The target is a DUF4262 domain-containing protein from Betaproteobacteria.

Target sequence: MDAAEEKALSDIEQYGLHVLHVLEEEDLPPFTYTIGVEKTIGHAEFIVIGLKQELAQFVVNECYAKLQAGESIEPGDSVGGLLEGFDCKVVEFPKDSYRDYLGWALWLYKGSNFRAYQIVYPNTSGVWPWEKEADDWFKSWQPIPGGAPCGQVR

The starting design is a minibinder of 63 residues: NRKFVFYIFFYDENGELERFIKIVIYYDDEKGLYMVILYFYDKFGQRTDTKKITLEEFLKLIL

The two are predicted to dock like this:
């Protein structure tokens, strides 16, 4: 077992989760996700895409703290207190995307038998990535593999 | 104009990939010296860090 694996298991044992940060590349947004949440408390992992590491860390830690406080966070929900001035939306993260994003979770759970939710944020004007008012950059910087909440594609 | 690209792969004691580094060395005409960009990747090929240093600084790290 290497040092990164030891760190992940140690964090889960000590704090209940471990947070992975993936830096941006030229055409690929950064993203941050948790592992160990399903193991520790039986709730889906969190992923947030397009935020800088420090804010992304705060977002996923705050989601975990809300769960520990007894709050519910499920697909379709709006969640406040993550970003100043705006609620976020919770969307199911599809298993077909686990290999592209959640390699450390696949390692921890030895497969895809876990749940993951994406925390989706609007732009500074309150526009969601799936809305036609969202510019192309904002849509591409926050991909939503599970699609818009509430079946907006009808 | 010309750049050199290498990879360094790190394996654990069981021979499984632990992490790797992509190293890009190029001549910076503005600074008149060689620069090195280090891209750090985890075992799943996801970038975890990036550093940009001079070739002289890089050699001090590995020698």
């Amino acid at each position: 077992m290497d040092a990164a694996e030891e760190k992940a298991l140690s964090d889960i044992e000590q704090y209940g989760l471990h947070v992975l940060h993936v830096l941006e590349e030229e055409d690929l947004p950064p993203f941050t996700y948790t592992i160990g949440v399903e193991k520790t408390i039986g709730h889906a992992e969190f992923i947030v895409i397009g935020l800088k590491q420090e804010l992304a860390q705060f977002v996923v830690n705050e989601c975990y703290a809300k769960l520990q406080a007894g709050e519910s966070i499920e697909p379709g929900d709006s969640v406040g207190g993550l970003l100043e001035g705006f609620d976020c939306k919770v969307v199911e993260f599809p298993k077909d995307s686990y290999r592209d994003y959640l390699g450390w979770a696949l390692w921890l759970y030895k497969g895809s038998n876990f749940r993951a939710y994406q925390i989706v944020y609007p732009n500074t004007s309150g526009v969601w990535p799936w809305e036609k008012e969202a510019d192309d950059w904002f849509k591409s910087w926050q991909p939503i593999p599970g699609g818009a909440p509430c079946g907006q594609v009808r | 104009n010309r750049k050199f690209v290498f990879y360094i792969f790190f394996y654990d004691e069981n021979g499984e990939l632990e992490r790797f580094i992509k190293i890009v060395i190029y001549y910076d005409d503005e600074k008149g010296l060689y620069m090195v960009i280090l891209y750090f990747y985890d075992k799943f090929g996801q970038r975890t860090d990036t550093k940009k240093i001079t070739l002289e600084e890089f050699l001090k790290l590995i020698l």

The site combines charged and nonpolar surfaces. Target strand residues H21 and V22 lead into a loop bearing L23 and the acidic run E24, E25 and E26, while D2 and E5 supply more negative charge near the N-terminus. A largely aromatic region comprises strand residues F31 and Y33, loop residue L102, and helical residues Y101, G103, W104 and W107.

All structures and changes in binding described here are computed, not measured. Each mutant is built from and compared with the baseline, the best design up to that point.

## Mutant 1: R47→V

Binder loop residue R47 forms a backbone-to-backbone hydrogen bond with target L23, rests against L23 and E25, and makes a salt bridge to E25. With valine in its place, predicted affinity increases, and the mutant becomes the baseline.

V47 keeps the hydrogen bond and the packing. Its own salt bridge is gone, but binder K22 now pairs with target E25, binder K3 pairs with E26, and binder Y39 lies against E25. Binder E18 loses its like-charge contact with target D2, and binder K43 no longer touches target W104. The smaller side chain may let neighbouring groups settle around the acidic loop.

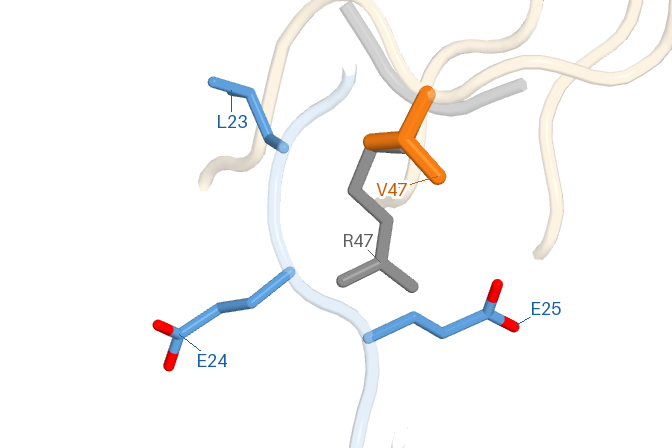
R47→V beside target L23, E24 and E25, with the old side chain in gray, the new one in orange and target residues in blue. Each close-up shows one of several predicted models, with close polar atoms joined by dashes; the text follows the consensus of the predictions, so the two can differ.

## Mutant 2: F44→W

In the same binder loop, F44 sits against target G103, W104 and W107. The tryptophan mutant is predicted to bind far worse, and no reliable bound arrangement emerges. Glycine lets a ring approach a helix closely, and the larger indole probably does not fit the space that phenylalanine occupies.

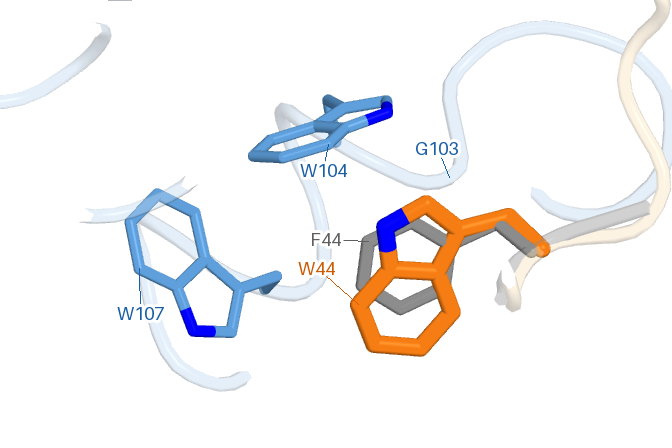
F44→W with target G103, W104 and W107.

## Mutant 3: Y39→F

Y39, on the binder's third strand, leans on target E25, and phenylalanine removes only its hydroxyl. Predicted affinity decreases sharply. F39 has no consistent contact with the target, suggesting that the hydroxyl helps hold the ring against this polar loop.

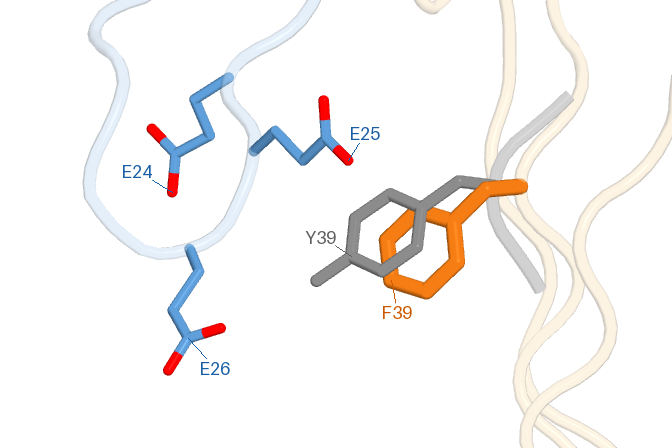
Y39→F near target E24, E25 and E26.

## Mutant 4: Q46→F

Binder loop residue Q46 contacts target V22 and Y33 and hydrogen-bonds to Y33 and the backbone of Y101. Phenylalanine is expected to reduce affinity greatly. The binder can no longer be placed with confidence, which could reflect the ring's bulk, its inability to replace the amide's hydrogen bonds, or both.

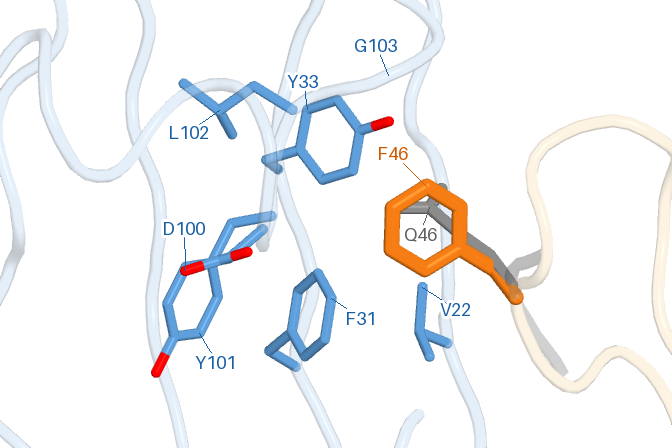
Q46→F among target residues including V22, F31, Y33 and Y101.

## Mutant 5: D49→W

D49, on the binder's fourth strand, only grazes target L23. Tryptophan leaves predicted affinity essentially unchanged, so the baseline keeps aspartate. W49 makes equally marginal contact with L23, and its added nonpolar surface apparently goes unused.

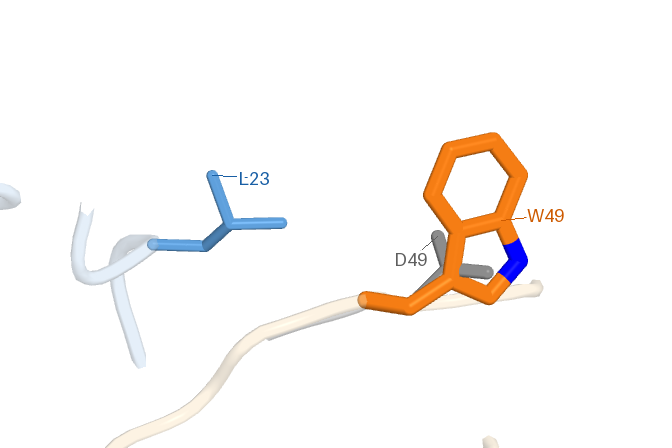
D49→W beside target L23.

## Mutant 6: Q46→L

Leucine is close in size to binder Q46, which lies against target V22 and hydrogen-bonds to Y33 and the Y101 backbone. The mutant is predicted to bind much worse, and it yields no dependable complex. Since leucine fares as poorly as phenylalanine, loss of the polar amide is a likelier explanation than bulk alone.

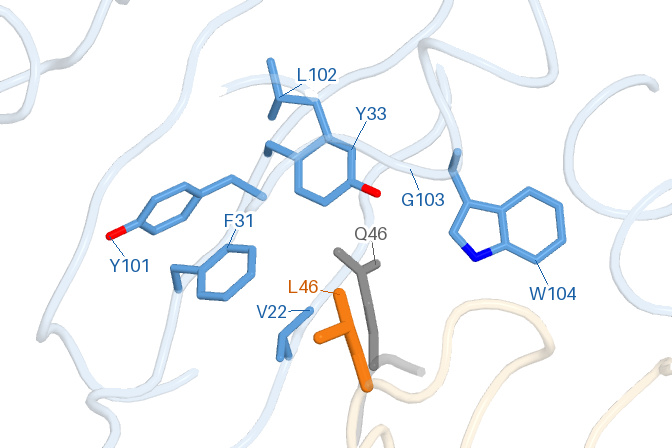
Q46→L among target residues including V22, Y33, Y101 and W104.

## Mutant 7: T50→R

Binder T50, on the fourth strand, lies just within reach of target L23 and E24. The arginine mutant is predicted to bind about as well as the baseline and is not carried forward. R50 does form a salt bridge with target E24, but the cost of desolvating the charges and ordering a long side chain may cancel the benefit.

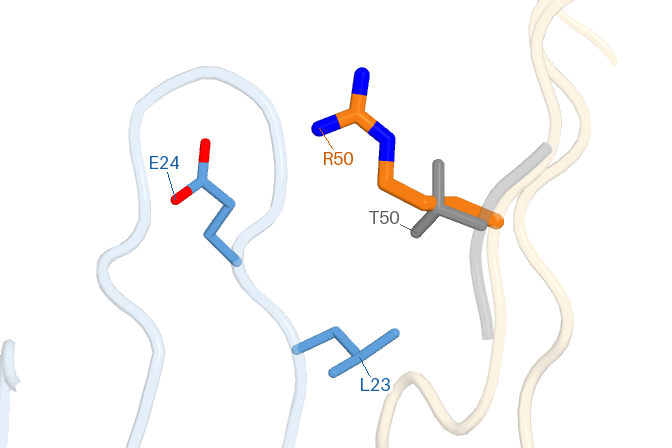
T50→R with target L23 and E24.

## Mutant 8: K43→H

Binder loop residue K43 forms salt bridges with target D2 and E5 and also packs against E5. Histidine causes a large decrease in predicted affinity. H43 only brushes these acidic residues, probably because it is shorter than lysine and mostly uncharged at neutral pH.

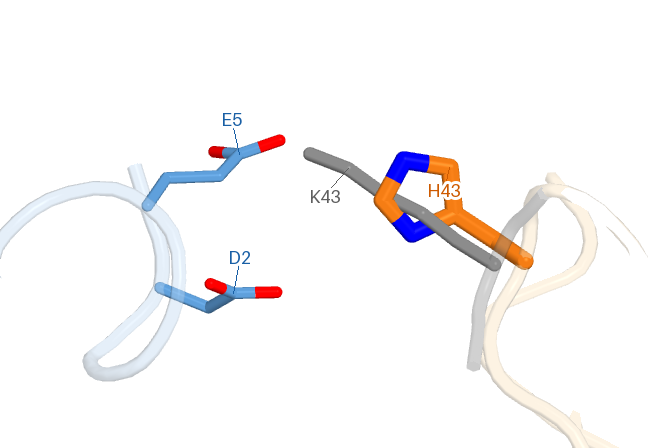
K43→H with target D2 and E5.

## Mutant 9: K43→M

Methionine offers a long, flexible, neutral side chain where binder K43 pairs with target D2 and E5. This mutation is expected to reduce affinity severely, and the binding mode becomes uncertain. Length alone seems insufficient, which points to the importance of lysine's charge.

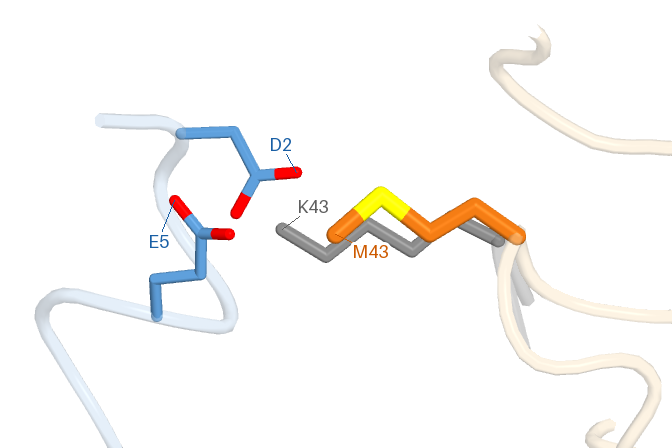
K43→M beside target D2 and E5.

## Mutant 10: K3→Q

K3, in a loop at the binder's N-terminus, makes a salt bridge with target E26. With glutamine, the design is predicted to bind far worse. No trustworthy placement is found, so the cause is uncertain, but a neutral amide may be unable to secure this end of the acidic loop.

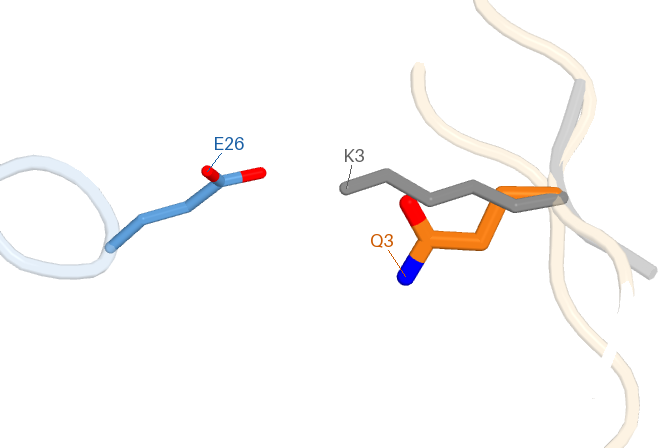
K3→Q near target E26, with the mutant superimposed on the baseline's pose.

## Mutant 11: Y34→W

Y34 lies on the binder's third strand and has no persistent contact with the target. Tryptophan is expected to enhance affinity, and W34 joins V47 in the baseline. The new residue has no persistent target contact either, so the contacts do not explain the gain. An effect on the binder's own fold is one possibility.

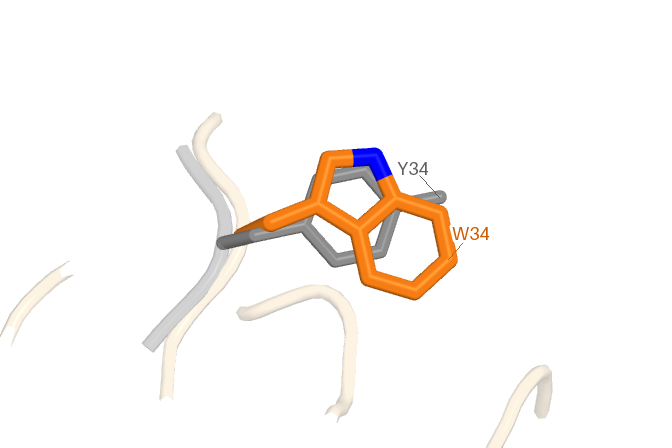
Y34→W, with no target residue close enough to be drawn.

## Mutant 12: V47→R

Binder V47 touches target L23 and E25 and shares a backbone hydrogen bond with L23. When the original arginine is restored, now alongside W34, predicted affinity decreases steeply.

R47 retains those contacts and adds a hydrogen bond to the backbone of target E24. However, target E25 loses its salt bridge to binder K22 and its packing with binder Y39 and Y41. Binder E18 again approaches target D2, and binder K43 returns to target W104. This largely reverses the changes in mutant 1, supporting the idea that arginine interferes with its neighbours' contacts.

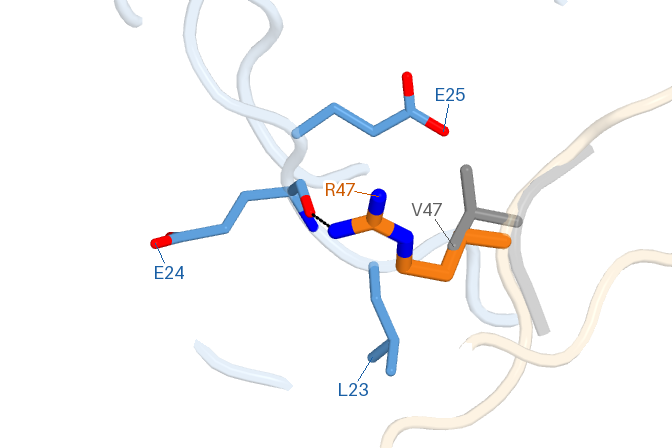
V47→R with target L23, E24 and E25.

## Mutant 13: T50→I

Isoleucine is a larger, nonpolar counterpart of binder T50, which lightly contacts target L23 and E24. The mutant is predicted to bind much worse. I50 actually packs against L23, so the contacts offer no clear explanation. Because arginine is tolerated here, neither greater size nor loss of the hydroxyl is a sufficient reason.

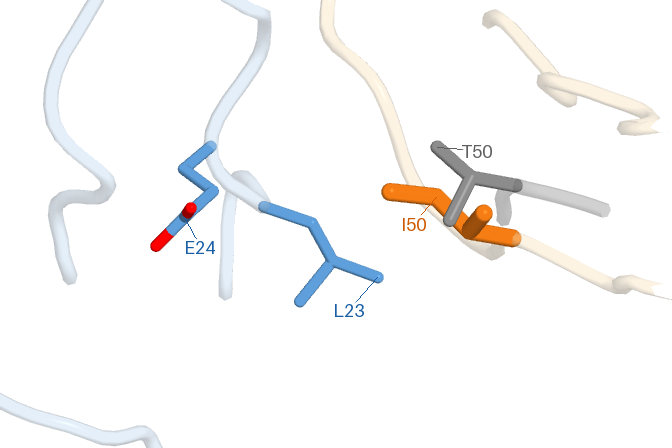
T50→I beside target L23 and E24.

## Mutant 14: Y41→K

On the binder's third strand, Y41 lies against target E25 and hydrogen-bonds to it. The lysine mutant is predicted to bind better, and K41 enters the baseline with V47 and W34. K41 forms a salt bridge with E25, while binder Y39 gains a hydrogen bond to the backbone of target E26. A positive charge likely suits this cluster of glutamates, and removing the ring may help Y39 find its position.

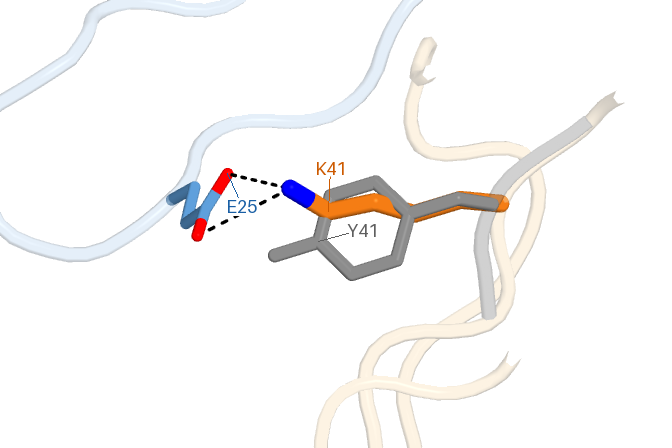
Y41→K with target E25.

## Mutant 15: D49→E

Glutamate adds a methylene group to binder D49, which has only glancing contact with target L23. Predicted affinity stays about the same, and the baseline stands. E49 still scarcely reaches L23. Together with the tryptophan result, this suggests a tolerant position at the rim of the interface.

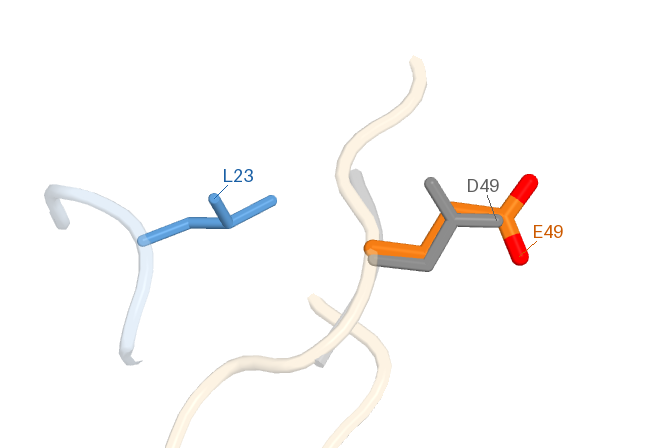
D49→E near target L23.

## Mutant 16: K43→V

Valine puts a short, branched side chain where binder K43 forms salt bridges with target D2 and E5. Predicted affinity decreases greatly. V43 makes no sustained target contact, and a salt bridge present in the baseline between binder K22 and target E26 also disappears. As with histidine and methionine, the missing positive charge is the likely cause.

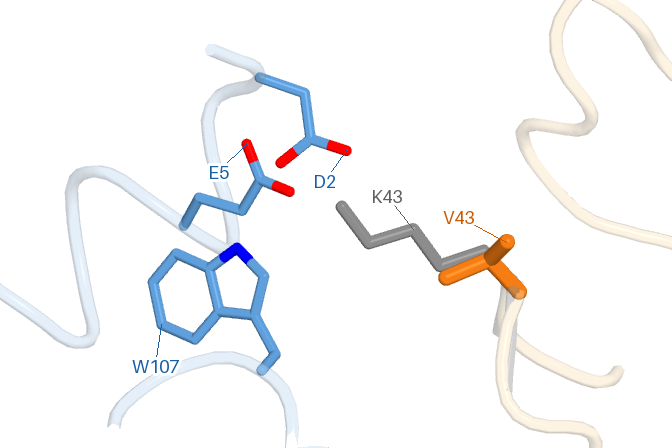
K43→V with target D2, E5 and W107.

## Mutant 17: F44→Y

Tyrosine adds a hydroxyl to binder F44, whose ring rests on target G103, W104 and W107. The mutation is expected to reduce affinity, though less drastically than tryptophan at this position, and the baseline keeps F44. Y44 touches the same residues, so the contacts alone do not account for the loss. Its hydroxyl may be poorly accommodated on this mostly nonpolar surface.

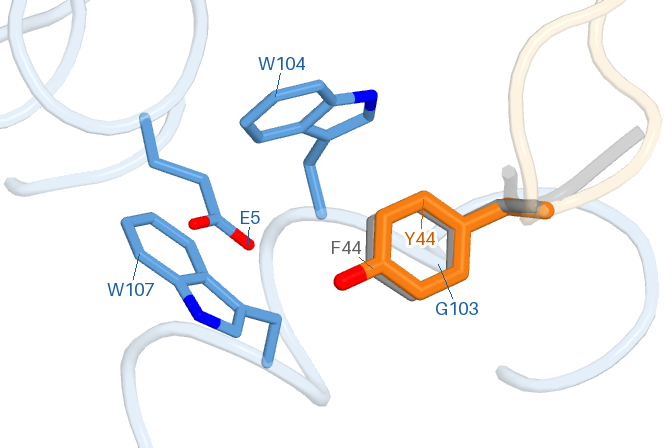
F44→Y with target E5, G103, W104 and W107.

## The final design

The best design is Y34→W/Y41→K/R47→V. It is predicted to bind far better than the starting design, and its interface is modelled with confidence.

Final sequence: NRKFVFYIFFYDENGELERFIKIVIYYDDEKGLWMVILYFKDKFGQVTDTKKITLEEFLKLIL

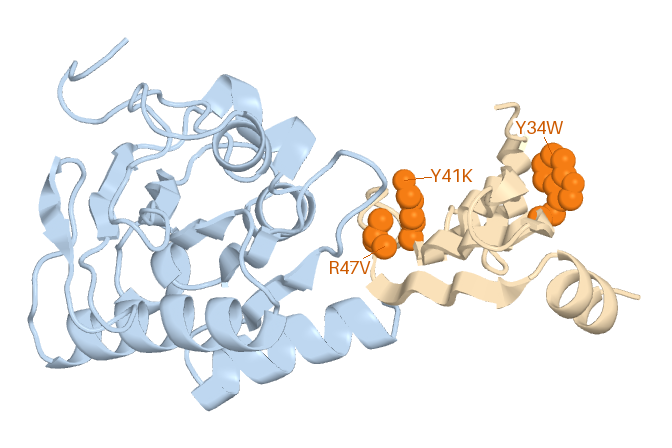
The final complex, with the target in pale blue, the binder in pale orange and the side chains changed by Y34→W/Y41→K/R47→V as orange spheres.

## What this target wants from a binder

The predictions favor lysines facing the target's acidic regions. Binder K43 pairs with target D2 and E5, K41 with target E25, K22 with target E25 and E26, and K3 with target E26. Every neutral replacement tried at binder position 3 or 43 greatly lowers predicted affinity. Placement matters, however, since an added salt bridge from binder position 50 brings no computed gain.

Along the target's acidic loop, the predictions prefer a compact valine at binder position 47, packed against target L23 and joined to it by a backbone hydrogen bond. Binder position 39 does better with tyrosine, which contacts target E25 and hydrogen-bonds to the E26 backbone, than with phenylalanine.

In the aromatic region, the favored binder residues are F44, against target G103, W104 and W107, and Q46, whose amide can bond to target Y33 and the Y101 backbone. Binder D42 also hydrogen-bonds to target W104, although, like K22, it is not tested by mutation.

The modelled results argue against larger or more polar rings at binder position 44, nonpolar residues at 46, arginine at 47 and isoleucine at 50. Position 49 tolerates both replacements tried, and tryptophan is favored at 34 for reasons that the interface does not reveal.